# Fitting a minibinder to a Xaa-Pro dipeptidyl-peptidase-like domain

How does a small helical protein grip a surface where acidic, basic and greasy side chains lie close together? Covering a nonpolar patch is usually favorable, but covering a charge strips away its water, a cost that a well-placed partner must repay. This is the problem posed by a site of helices, loops and strands on the target, a Xaa-Pro dipeptidyl-peptidase-like domain-containing protein.

Target sequence: MQGRLYHVRMSIPDFPHENANLSLPGPVGELELSVEWPDEPTQAGAFTAIICHPLPTEGGTMHNKVVVMTARSLRELGAVTVRFNFRGTGGSAGHFDQGVGESADLQAVVDWVRSHRPGPIWLAGFSFGAYVALRSCQAIQPEAMISIAPPVGRWDFDAISLPTCPWLVIQGEQDEIVDPQAVYRWIDALEDPPELIRMSDTSHFFHRKLMDLRGAIKHAMKAFVPAA

Starting binder, 78 residues: GFDINSKEDLELVVKALNGMSEKDAIDYLLDMIEVAMDTYNEVKKHGKSDEEVRQAVAKTIIEWLTRLYMQGKMLAAQ

Predicted starting complex, target first:
Amino acid sequence: MQGRLYHVRMSIPDFPHENANLSLPGPVGELELSVEWPDEPTQAGAFTAIICHPLPTEGGTMHNKVVVMTARSLRELGAVTVRFNFRGTGGSAGHFDQGVGESADLQAVVDWVRSHRPGPIWLAGFSFGAYVALRSCQAIQPEAMISIAPPVGRWDFDAISLPTCPWLVIQGEQDEIVDPQAVYRWIDALEDPPELIRMSDTSHFFHRKLMDLRGAIKHAMKAFVPAA
Amino acid sequence: GFDINSKEDLELVVKALNGMSEKDAIDYLLDMIEVAMDTYNEVKKHGKSDEEVRQAVAKTIIEWLTRLYMQGKMLAAQ
């Protein structure tokens, strides 16, 4: 049996023209992806949003409820959304790599989207996924960023070259995992800060606050949606 | 994939819920209900037919149950 040496001659999939689950060749093997189009025909799909999930040990997959609601909110603004599982998550190959490998996974997804679709790319991430998206933003140069509960104080945010595009941060004020005051102090120290939405009575996983999250995303980001 | 009409698939959903703390299971179900209610309101607000509203709400619930089903499958394979 000669299957021990795997030659990466896997075909790069076309970008689906309808909702689809698919696999993409990634840096260490296949990445599991879910592509979803806006429900209404008039919502065009004029931009593509890529959403990064939190740590697997915190229930982190592309099916995480915060990730799912973020994607839905962006589809309601007209995005085609791409959710994917980082290496070692779900059907994605490899093992967790402390953000370094996960940044390479994100870059592979972005490169695939850019090779197949015209138009702007927006990045979003929840918790660890926000860290990965932010640390990748200089290399990617997205047209907009959404960071939900960025784990300031748990990962090295001081080393990140920050976005110059429209940038939204959403932070729950009752977050039991990410210290909200650390997030606020970090933002206050920035010369060119993001828009910050502080969500009252909101824990890290947005329990019972997913509709408020949806509203916050749509309201804050509506002005930056490409013209239809 | 998850078949809401399958007794076996529903048993895997229940298995996933039983593997969670009571608080986490209840929060998941309440979040699912709130998302489904928002789906109903949004689709109805845009003048969709009763059947379109029903299908959108059902799709939302099935998406949420599918995640539990996948978790239940993993637990059953142990």
């Amino acid at each position: 049996m000669q299957g021990r040496l795997y030659h990466v001659r896997m075909s790069i999939p076309d970008f689906p023209h309808e909702n689809a689950n698919l696999s993409l060749p990634g840096p260490v093997g296949e990445l599991e992806l879910s592509v979803e189009w806006p429900d209404e025909p008039t919502q065009a799909g004029a931009f593509t949003a890529i959403i990064c999930h939190p740590l697997p040990t915190e229930g982190g997959t592309m099916h995480n409820k915060v990730v799912v609601m973020t994607a839905r909110s962006l589809r309601e603004l007209g995005a085609v959304t791409v959710r994917f599982n980082f290496r070692g998550t779900g059907g994605s190959a490899g093992h967790f790599d402390q953000g370094v490998g996960e940044s390479a996974d994100l870059q592979a997804v972005v490169d695939w989207v850019r090779s197949h679709r015209p138009g702007p790319i927006w990045l979003a991430g929840f918790s660890f996924g926000a860290y990965v998206a932010l640390r990748s933003c200089q290399a990617i140069q997205p047209e907009a960023m959404i960071s939900i509960a960025p784990p300031v104080g748990r990962w090295d945010f001081d080393a990140i070259s920050l976005p110059t595009c429209p940038w939204l941060v959403i932070q729950g004020e009752q977050d039991e995992i990410v210290d909200p005051q650390a997030v606020y102090r970090w933002i206050d120290a920035l010369e060119d800060p993001p828009e910050l939405i502080r969500m009252s009575d909101t824990s890290h996983f947005f329990h019972r606050k997913l509709m408020d999250l949806r509203g916050a995303i749509k309201h804050a980001m509506k002005a930056f949606v490409p013209a239809a | 994939g998850f078949d809401i009409n399958s007794k076996e698939d529903l048993e895997l959903v229940v298995k996933a819920l039983n593997g969670m703390s009571e608080k986490d299971a209840i929060d998941y179900l309440l979040d699912m209900i709130e998302v489904a209610m928002d789906t109903y309101n949004e689709v109805k607000k845009h003048g969709k037919s009763d059947e379109e509203v029903r299908q959108a709400v059902a799709k939302t619930i099935i998406e949420w149950l599918t995640r539990l089903y996948m978790q239940g499958k993993m637990l059953a394979a142990q």

The structures and every change in binding described here come from computation, and none is confirmed by measurement. The binder meets the target mainly through its second and third helices. Each design is made from, and compared with, the best one so far, called the baseline.

## K48→E

Does K48→E leave the binder's affinity intact?

Yes, predicted affinity is about the same. K48, in a binder loop, forms a salt bridge with target E40, whereas glutamate finds no steady partner. Elsewhere, binder M70 comes to rest against target H63. The bridge seems to be worth little, as is common for ion pairs exposed to water. The starting design remains the baseline.

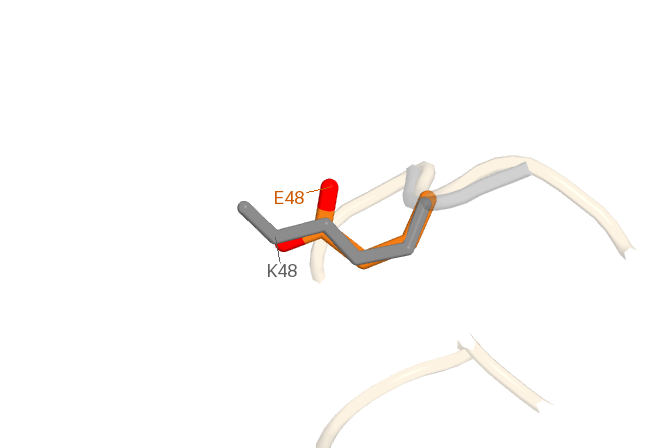
K48→E with the old binder laid onto the new pose, the old side chain in gray and the new in orange; target residues, blue in close-ups, are too distant to be drawn here. In every panel, a dashed line is a polar contact in that particular model; the discussion ignores those that don't recur across predictions.

## L30→Y and H46→K

Would L30→Y with H46→K strengthen the binder's grip?

Yes, the pair is predicted to strengthen binding. In helix 2, tyrosine lies against target R208 as leucine does, and K46 reaches target E40, where histidine has no lasting contact. R208 also changes its salt-bridge partner from binder E34 to D27, while binder E34 meets target M211 and binder M70 meets target H63.

An aromatic ring suits arginine's flat, charged end, and lysine suits an acidic neighbor, so either substitution could be responsible. Both are carried forward.

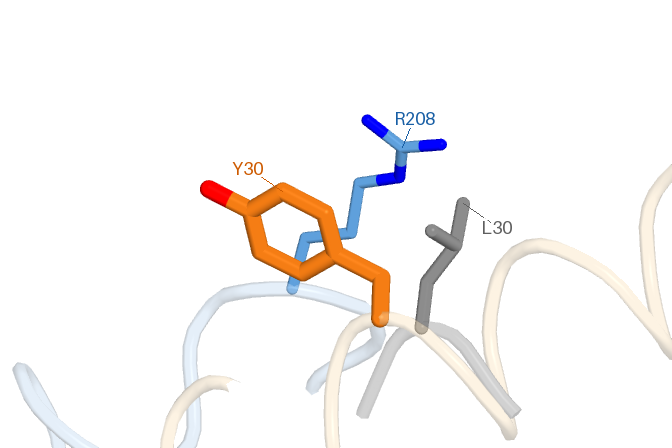
L30→Y beside target R208.

## D31→Y

What would you expect if D31→Y were applied to the binder?

Expect much weaker binding. D31, in helix 2, forms a salt bridge with target K65, accepts a hydrogen bond from the backbone of target R208 and touches target L210. With tyrosine, the binder cannot be placed reliably, so its contacts are unknown. A large neutral ring probably cannot stand in for a compact carboxylate serving both polar partners. The baseline keeps D31.

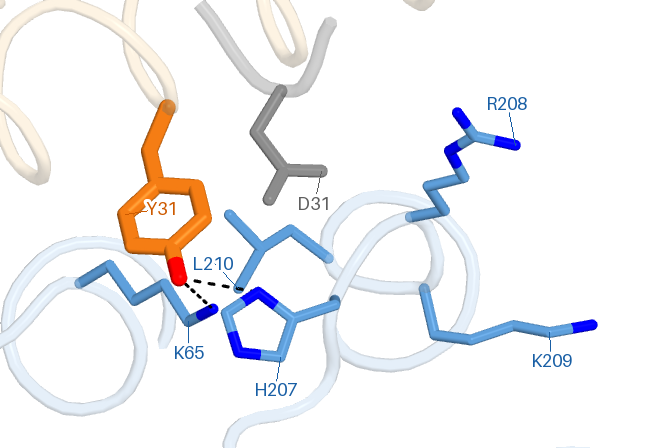
D31→Y with target K65, H207, R208, K209 and L210.

## V43→K

Is V43→K affinity-enhancing, affinity-reducing or neutral?

Affinity-enhancing, by prediction. Valine at this helix 2 position makes no steady contact with the target, while the longer lysine forms a salt bridge with target D39. A close approach of like charges, binder E63 and target E36, also disappears. The bridge need not be the whole cause, since replacing valine, a poor helix former, may itself help. K43 joins the baseline.

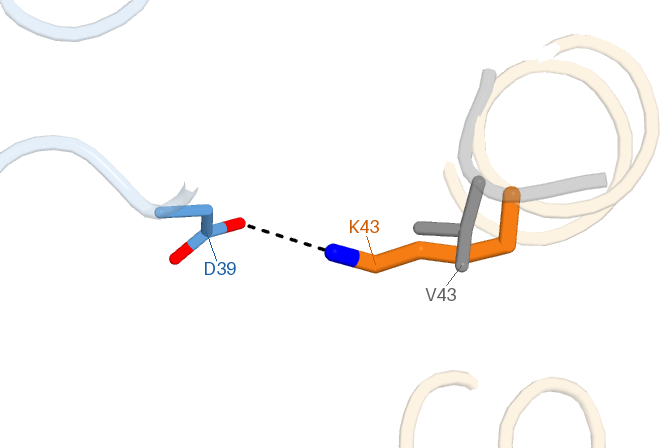
V43→K beside target D39.

## R67→G

How does R67→G compare with the baseline?

It is predicted to outperform the baseline by a wide margin. R67, in helix 3, donates a hydrogen bond to the backbone of target H63 and leans on target V68. Glycine only grazes H63. However, binder Y28 now meets target K65, and binder E63 settles against V68, although it again comes near the like charge of target E36.

A plausible reading is that the bulky arginine prevents a closer fit, costing more than its own contacts provide. G67 is carried forward.

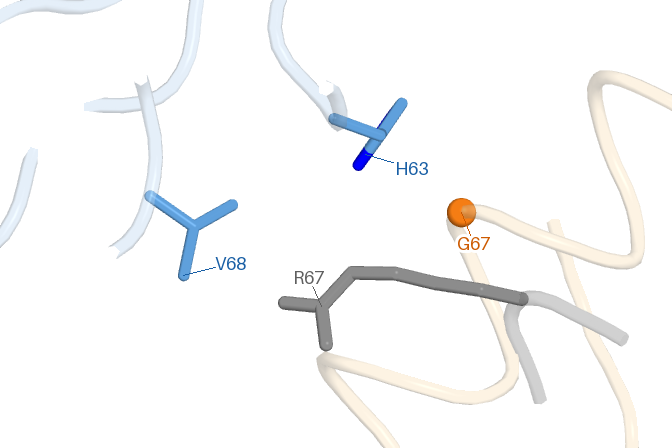
R67→G with target H63 and V68.

## D27→S and E34→D

Do D27→S and E34→D leave affinity intact?

No, predicted affinity drops. Both shorten side chains in helix 2. Serine keeps D27's contact with target H207 but loses its salt bridge to target R208, and aspartate at 34 no longer reaches target M211. Lost charge, lost reach or both could explain the decline. Neither substitution is kept.

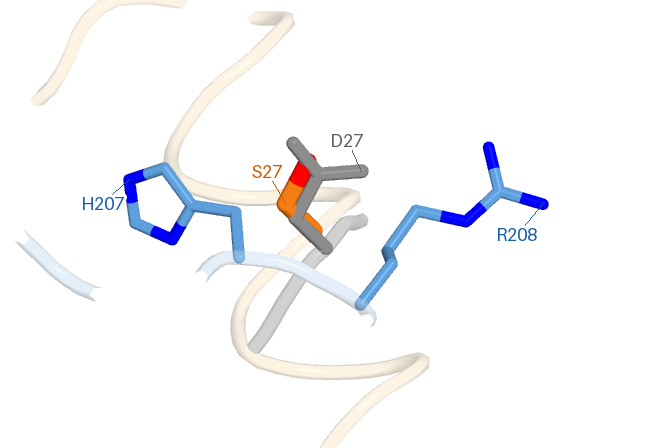
D27→S with target H207 and R208.

## M70→Q and M74→R

Would M70→Q with M74→R tighten the grip?

No, modelled binding stays roughly where it was. Both positions lie in helix 3 and face a target loop. Glutamine rests on target H63 just as M70 does. Arginine keeps M74's contact with target G59, adds target E58 and forms a hydrogen bond to the backbone of target T57. The new polar contacts may only repay the cost of shedding water. The baseline is unchanged.

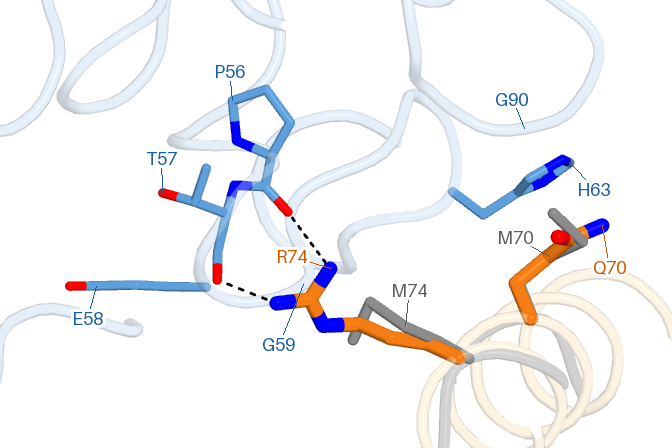
M70→Q and M74→R with target P56, T57, E58, G59, H63 and G90.

## D31→L

What should you expect from D31→L?

Expect far weaker binding, with no dependable model of the complex. Leucine is branched like aspartate and much nearer its size than tyrosine is, but its side chain can neither pair with target K65 nor accept a hydrogen bond from the backbone of target R208. This suggests that position 31 needs polar chemistry as well as a good fit. D31 stays.

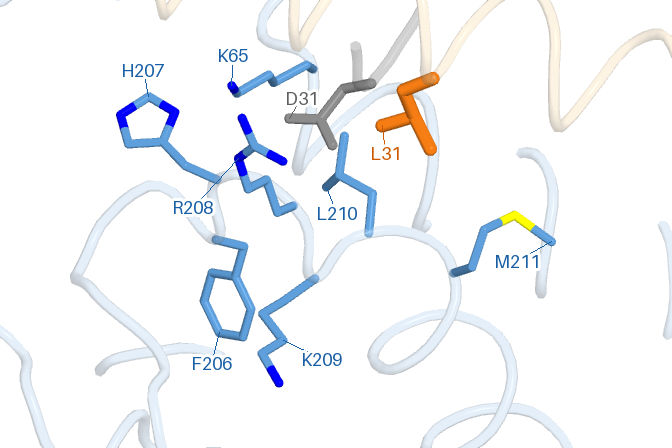
D31→L with target K65 and the stretch from F206 to M211.

## D31→M and E42→H

How would you classify the design with D31→M and E42→H?

Strongly affinity-reducing, as computed. Methionine nestles among target K65, H207, R208 and L210, but without aspartate's salt bridge and hydrogen bond. Further along helix 2, histidine removes E42's negative charge from beside target E76 and just brushes target D39. Binder M74 also shifts from target G59 to P56.

The substitutions are not tested separately, but the earlier results at 31 make the lost carboxylate the likelier cause. Neither is carried forward.

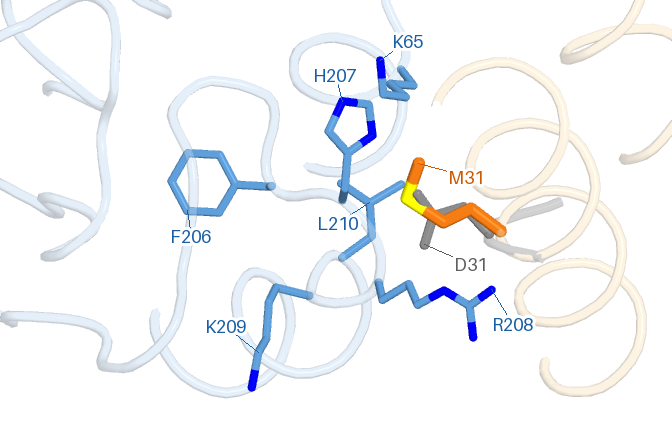
D31→M with target K65 and the stretch from F206 to L210.

## E42→R

How does E42→R fare against the baseline?

It probably matches the baseline in the predictions. Arginine turns the like-charge encounter with target E76 into a salt bridge, but it also sits near the positive charges of target R72, R214 and K218. On such a mixed patch, attraction and repulsion may cancel for either sign of charge. E42 remains.

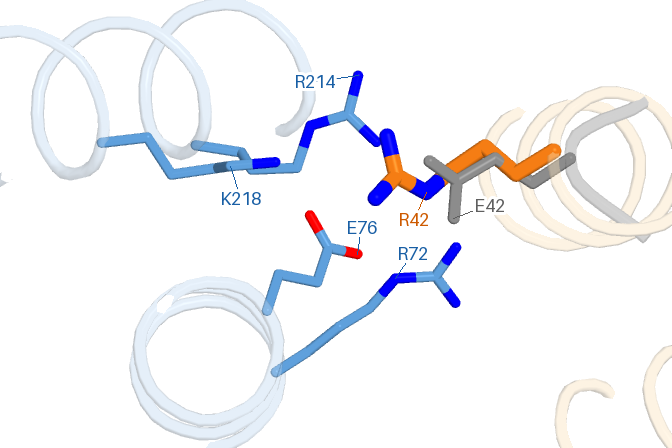
E42→R with target R72, E76, R214 and K218.

## Y28→V and D31→I

Is the design with Y28→V and D31→I worth pursuing?

No, it is predicted to bind far worse. In the baseline, both helix 2 residues engage target K65, Y28 by packing and D31 by charge. The new design has no trustworthy bound arrangement to inspect. Losing the carboxylate may be enough, although the missing ring and the poor helix-forming tendency of valine and isoleucine could add to the damage. Both are set aside.

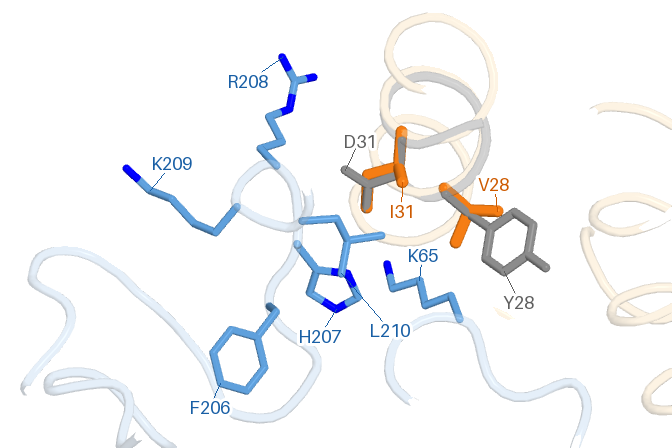
Y28→V and D31→I laid onto the earlier design's pose, with target K65 and F206 to L210.

## W64→F

Does W64→F leave affinity where it is?

No, predicted affinity actually increases. In helix 3, phenylalanine sits against target K65 and L210, the same partners that tryptophan has. Around it, binder V35 gains contact with L210, binder D27 packs against target R208, and binder K59 pairs with target E36. The salt bridge from binder D38 to target R214 is lost.

The smaller ring may let the helices seat better while still covering the nonpolar surface. F64 enters the baseline.

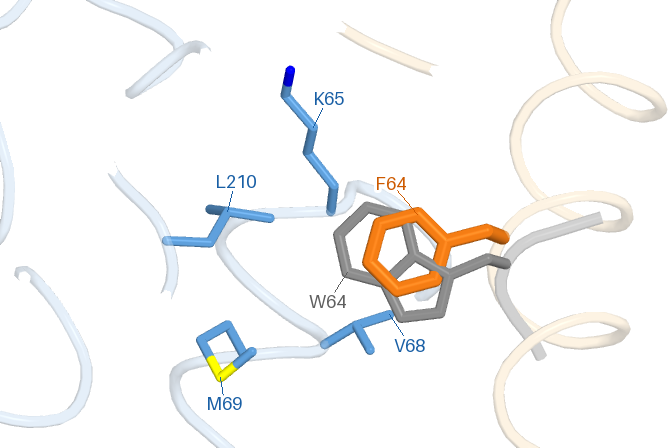
W64→F with target K65, V68, M69 and L210.

## D31→L and E34→K

Would D31→L with E34→K strengthen the hold on the target?

No, the computed grip is far weaker, and the binder's position becomes uncertain. Leucine again removes the group that links target K65 to the backbone of target R208. Lysine replaces a glutamate that rests on target M211, but because D31→L is so damaging alone, the effect of the charge reversal cannot be read. The baseline stands.

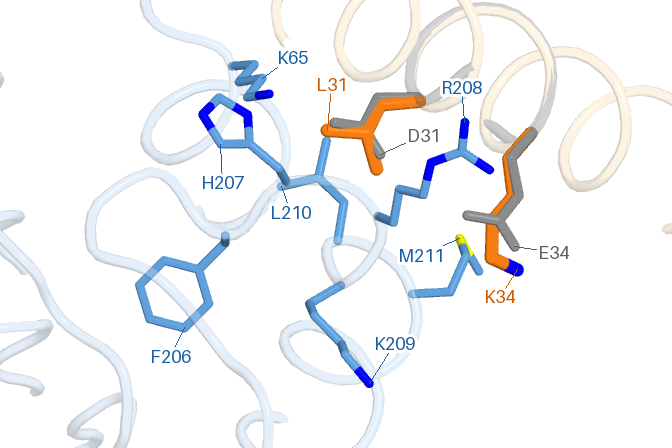
D31→L and E34→K laid onto the earlier design's pose, with target K65 and F206 to M211.

## E63→Q

What would you expect of E63→Q?

Expect roughly unchanged binding. E63, in helix 3, touches target V68 and forms a salt bridge with target R83, but it also lies near the negative target E36. Glutamine keeps the V68 contact and gives up attraction and repulsion together, which may be an even trade. E63 is retained.

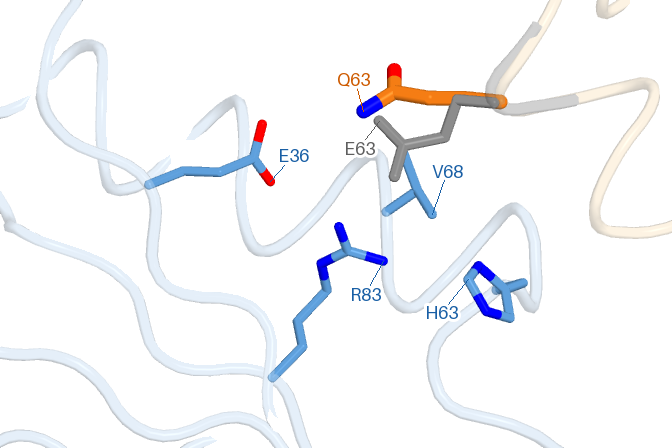
E63→Q with target E36, H63, V68 and R83.

## Y30→L and M70→Y

Does the pair Y30→L and M70→Y count as enhancing, reducing or neutral?

Neutral, as predicted. Leucine at 30 still lies against target R208 and adds a hydrogen bond to it from its own backbone. R208 switches its salt bridge from binder D27 to D31, and binder D24 meets target H207. At 70, where methionine now touches target T61, tyrosine spreads over target T61, H63 and G90.

The added contacts bring no clear gain, and the pair cannot show whether both changes are harmless or one offsets the other. Y30 and M70 stay.

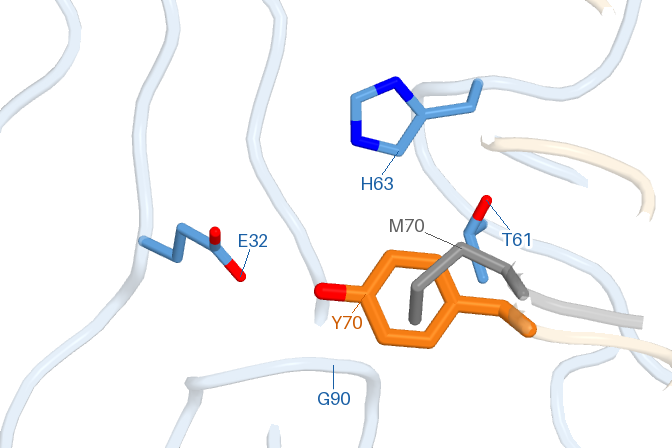
M70→Y with target E32, T61, H63 and G90.

## G67→A and M74→F

How does G67→A with M74→F measure up to the baseline?

It is expected to perform about equally. Alanine rests against target H63, which glycine hardly reaches. Phenylalanine extends M74's contact with target G59 to target T57 and E58. The result fits the idea that position 67 needs to be small without having to be glycine, although alanine is not tested alone. Neither substitution is adopted.

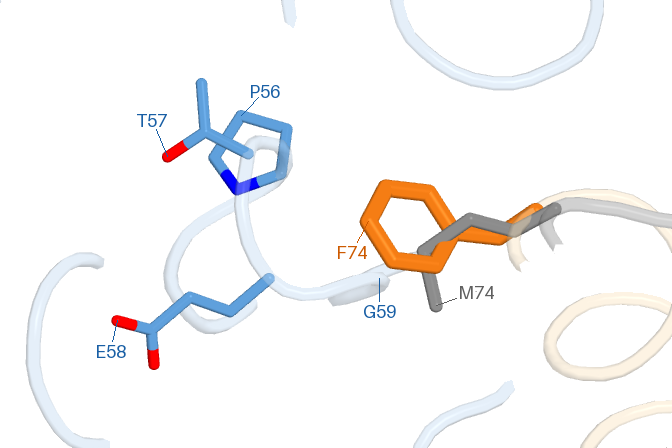
M74→F with target P56, T57, E58 and G59.

## E42→R and K43→A

Is E42→R with K43→A worth pursuing?

Not for binding, which is predicted to be about the same. In this baseline, E42 only skims target R214. Arginine again pairs with target E76 while approaching target R72, R214 and K218. Alanine gives up K43's bridge to target D39, while binder D38 regains its bridge to R214 and binder K46 touches target E40.

Either these gains compensate, or the benefit of V43→K owes more to removing valine than to the bridge. The baseline keeps E42 and K43.

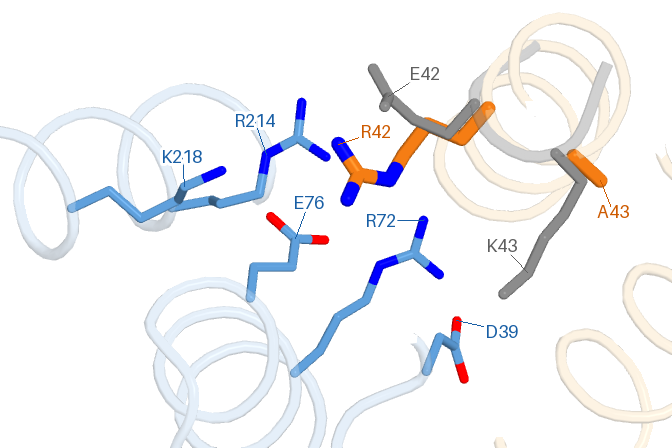
E42→R and K43→A with target D39, R72, E76, R214 and K218.

## D31→W and T66→H

Does affinity survive D31→W with T66→H?

No, predicted affinity falls steeply, and no convincing complex emerges. Tryptophan puts a very large ring where aspartate fits among target K65, R208 and L210. Histidine replaces a helix 3 threonine that touches target H63. Its share is unknown, but the outcome resembles that of every other design lacking D31. Neither is kept.

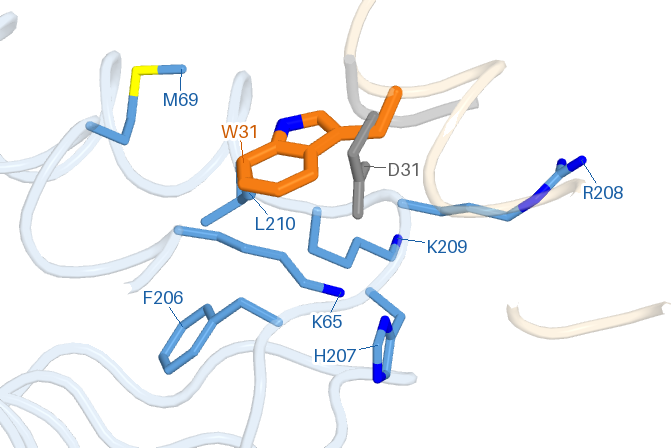
D31→W with target K65, M69 and F206 to L210.

## The resulting design

The best design overall carries L30→Y, V43→K, H46→K, W64→F and R67→G. It is predicted to bind far better than the start, and its interface is modelled with confidence.

Final sequence: GFDINSKEDLELVVKALNGMSEKDAIDYLYDMIEVAMDTYNEKKKKGKSDEEVRQAVAKTIIEFLTGLYMQGKMLAAQ

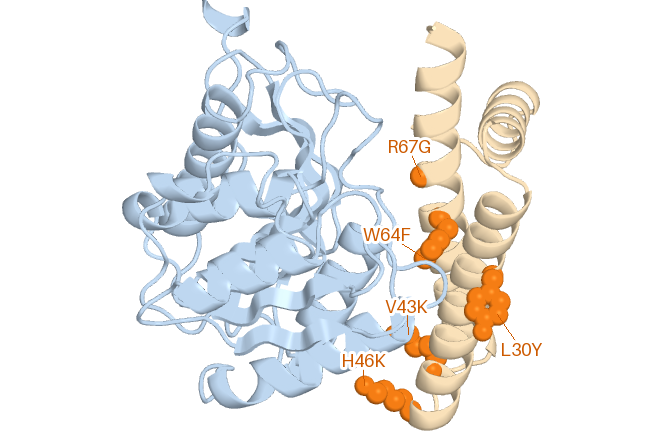
The whole final complex, with the target in pale blue, the binder in pale orange and the side chains that differ from the start as orange spheres.

## What does this target want from a binder?

Above all, the predictions favor aspartate at binder position 31, where it links target K65 and the backbone of target R208. Every design with an aliphatic, methionine or aromatic replacement fares far worse, while small polar alternatives are untested. Nearby, they favor keeping binder D27 and E34 as a pair, facing target R208 and M211.

On helix 3, they favor modest size: glycine or perhaps alanine at 67, opposite target H63, and phenylalanine over tryptophan at 64, against target K65 and L210. On helix 2, lysine is preferred to valine at 43, and Y30 and K46 help together, though neither is shown to be essential.

Binder positions 48, 63, 70 and 74 tolerate the changes tried, as does 42 with arginine, and extra contacts there bring no clear predicted gain. The things to avoid are trading the carboxylate at 31 for nonpolar packing, shortening 27 and 34 together, and crowding 64 and 67 with larger side chains.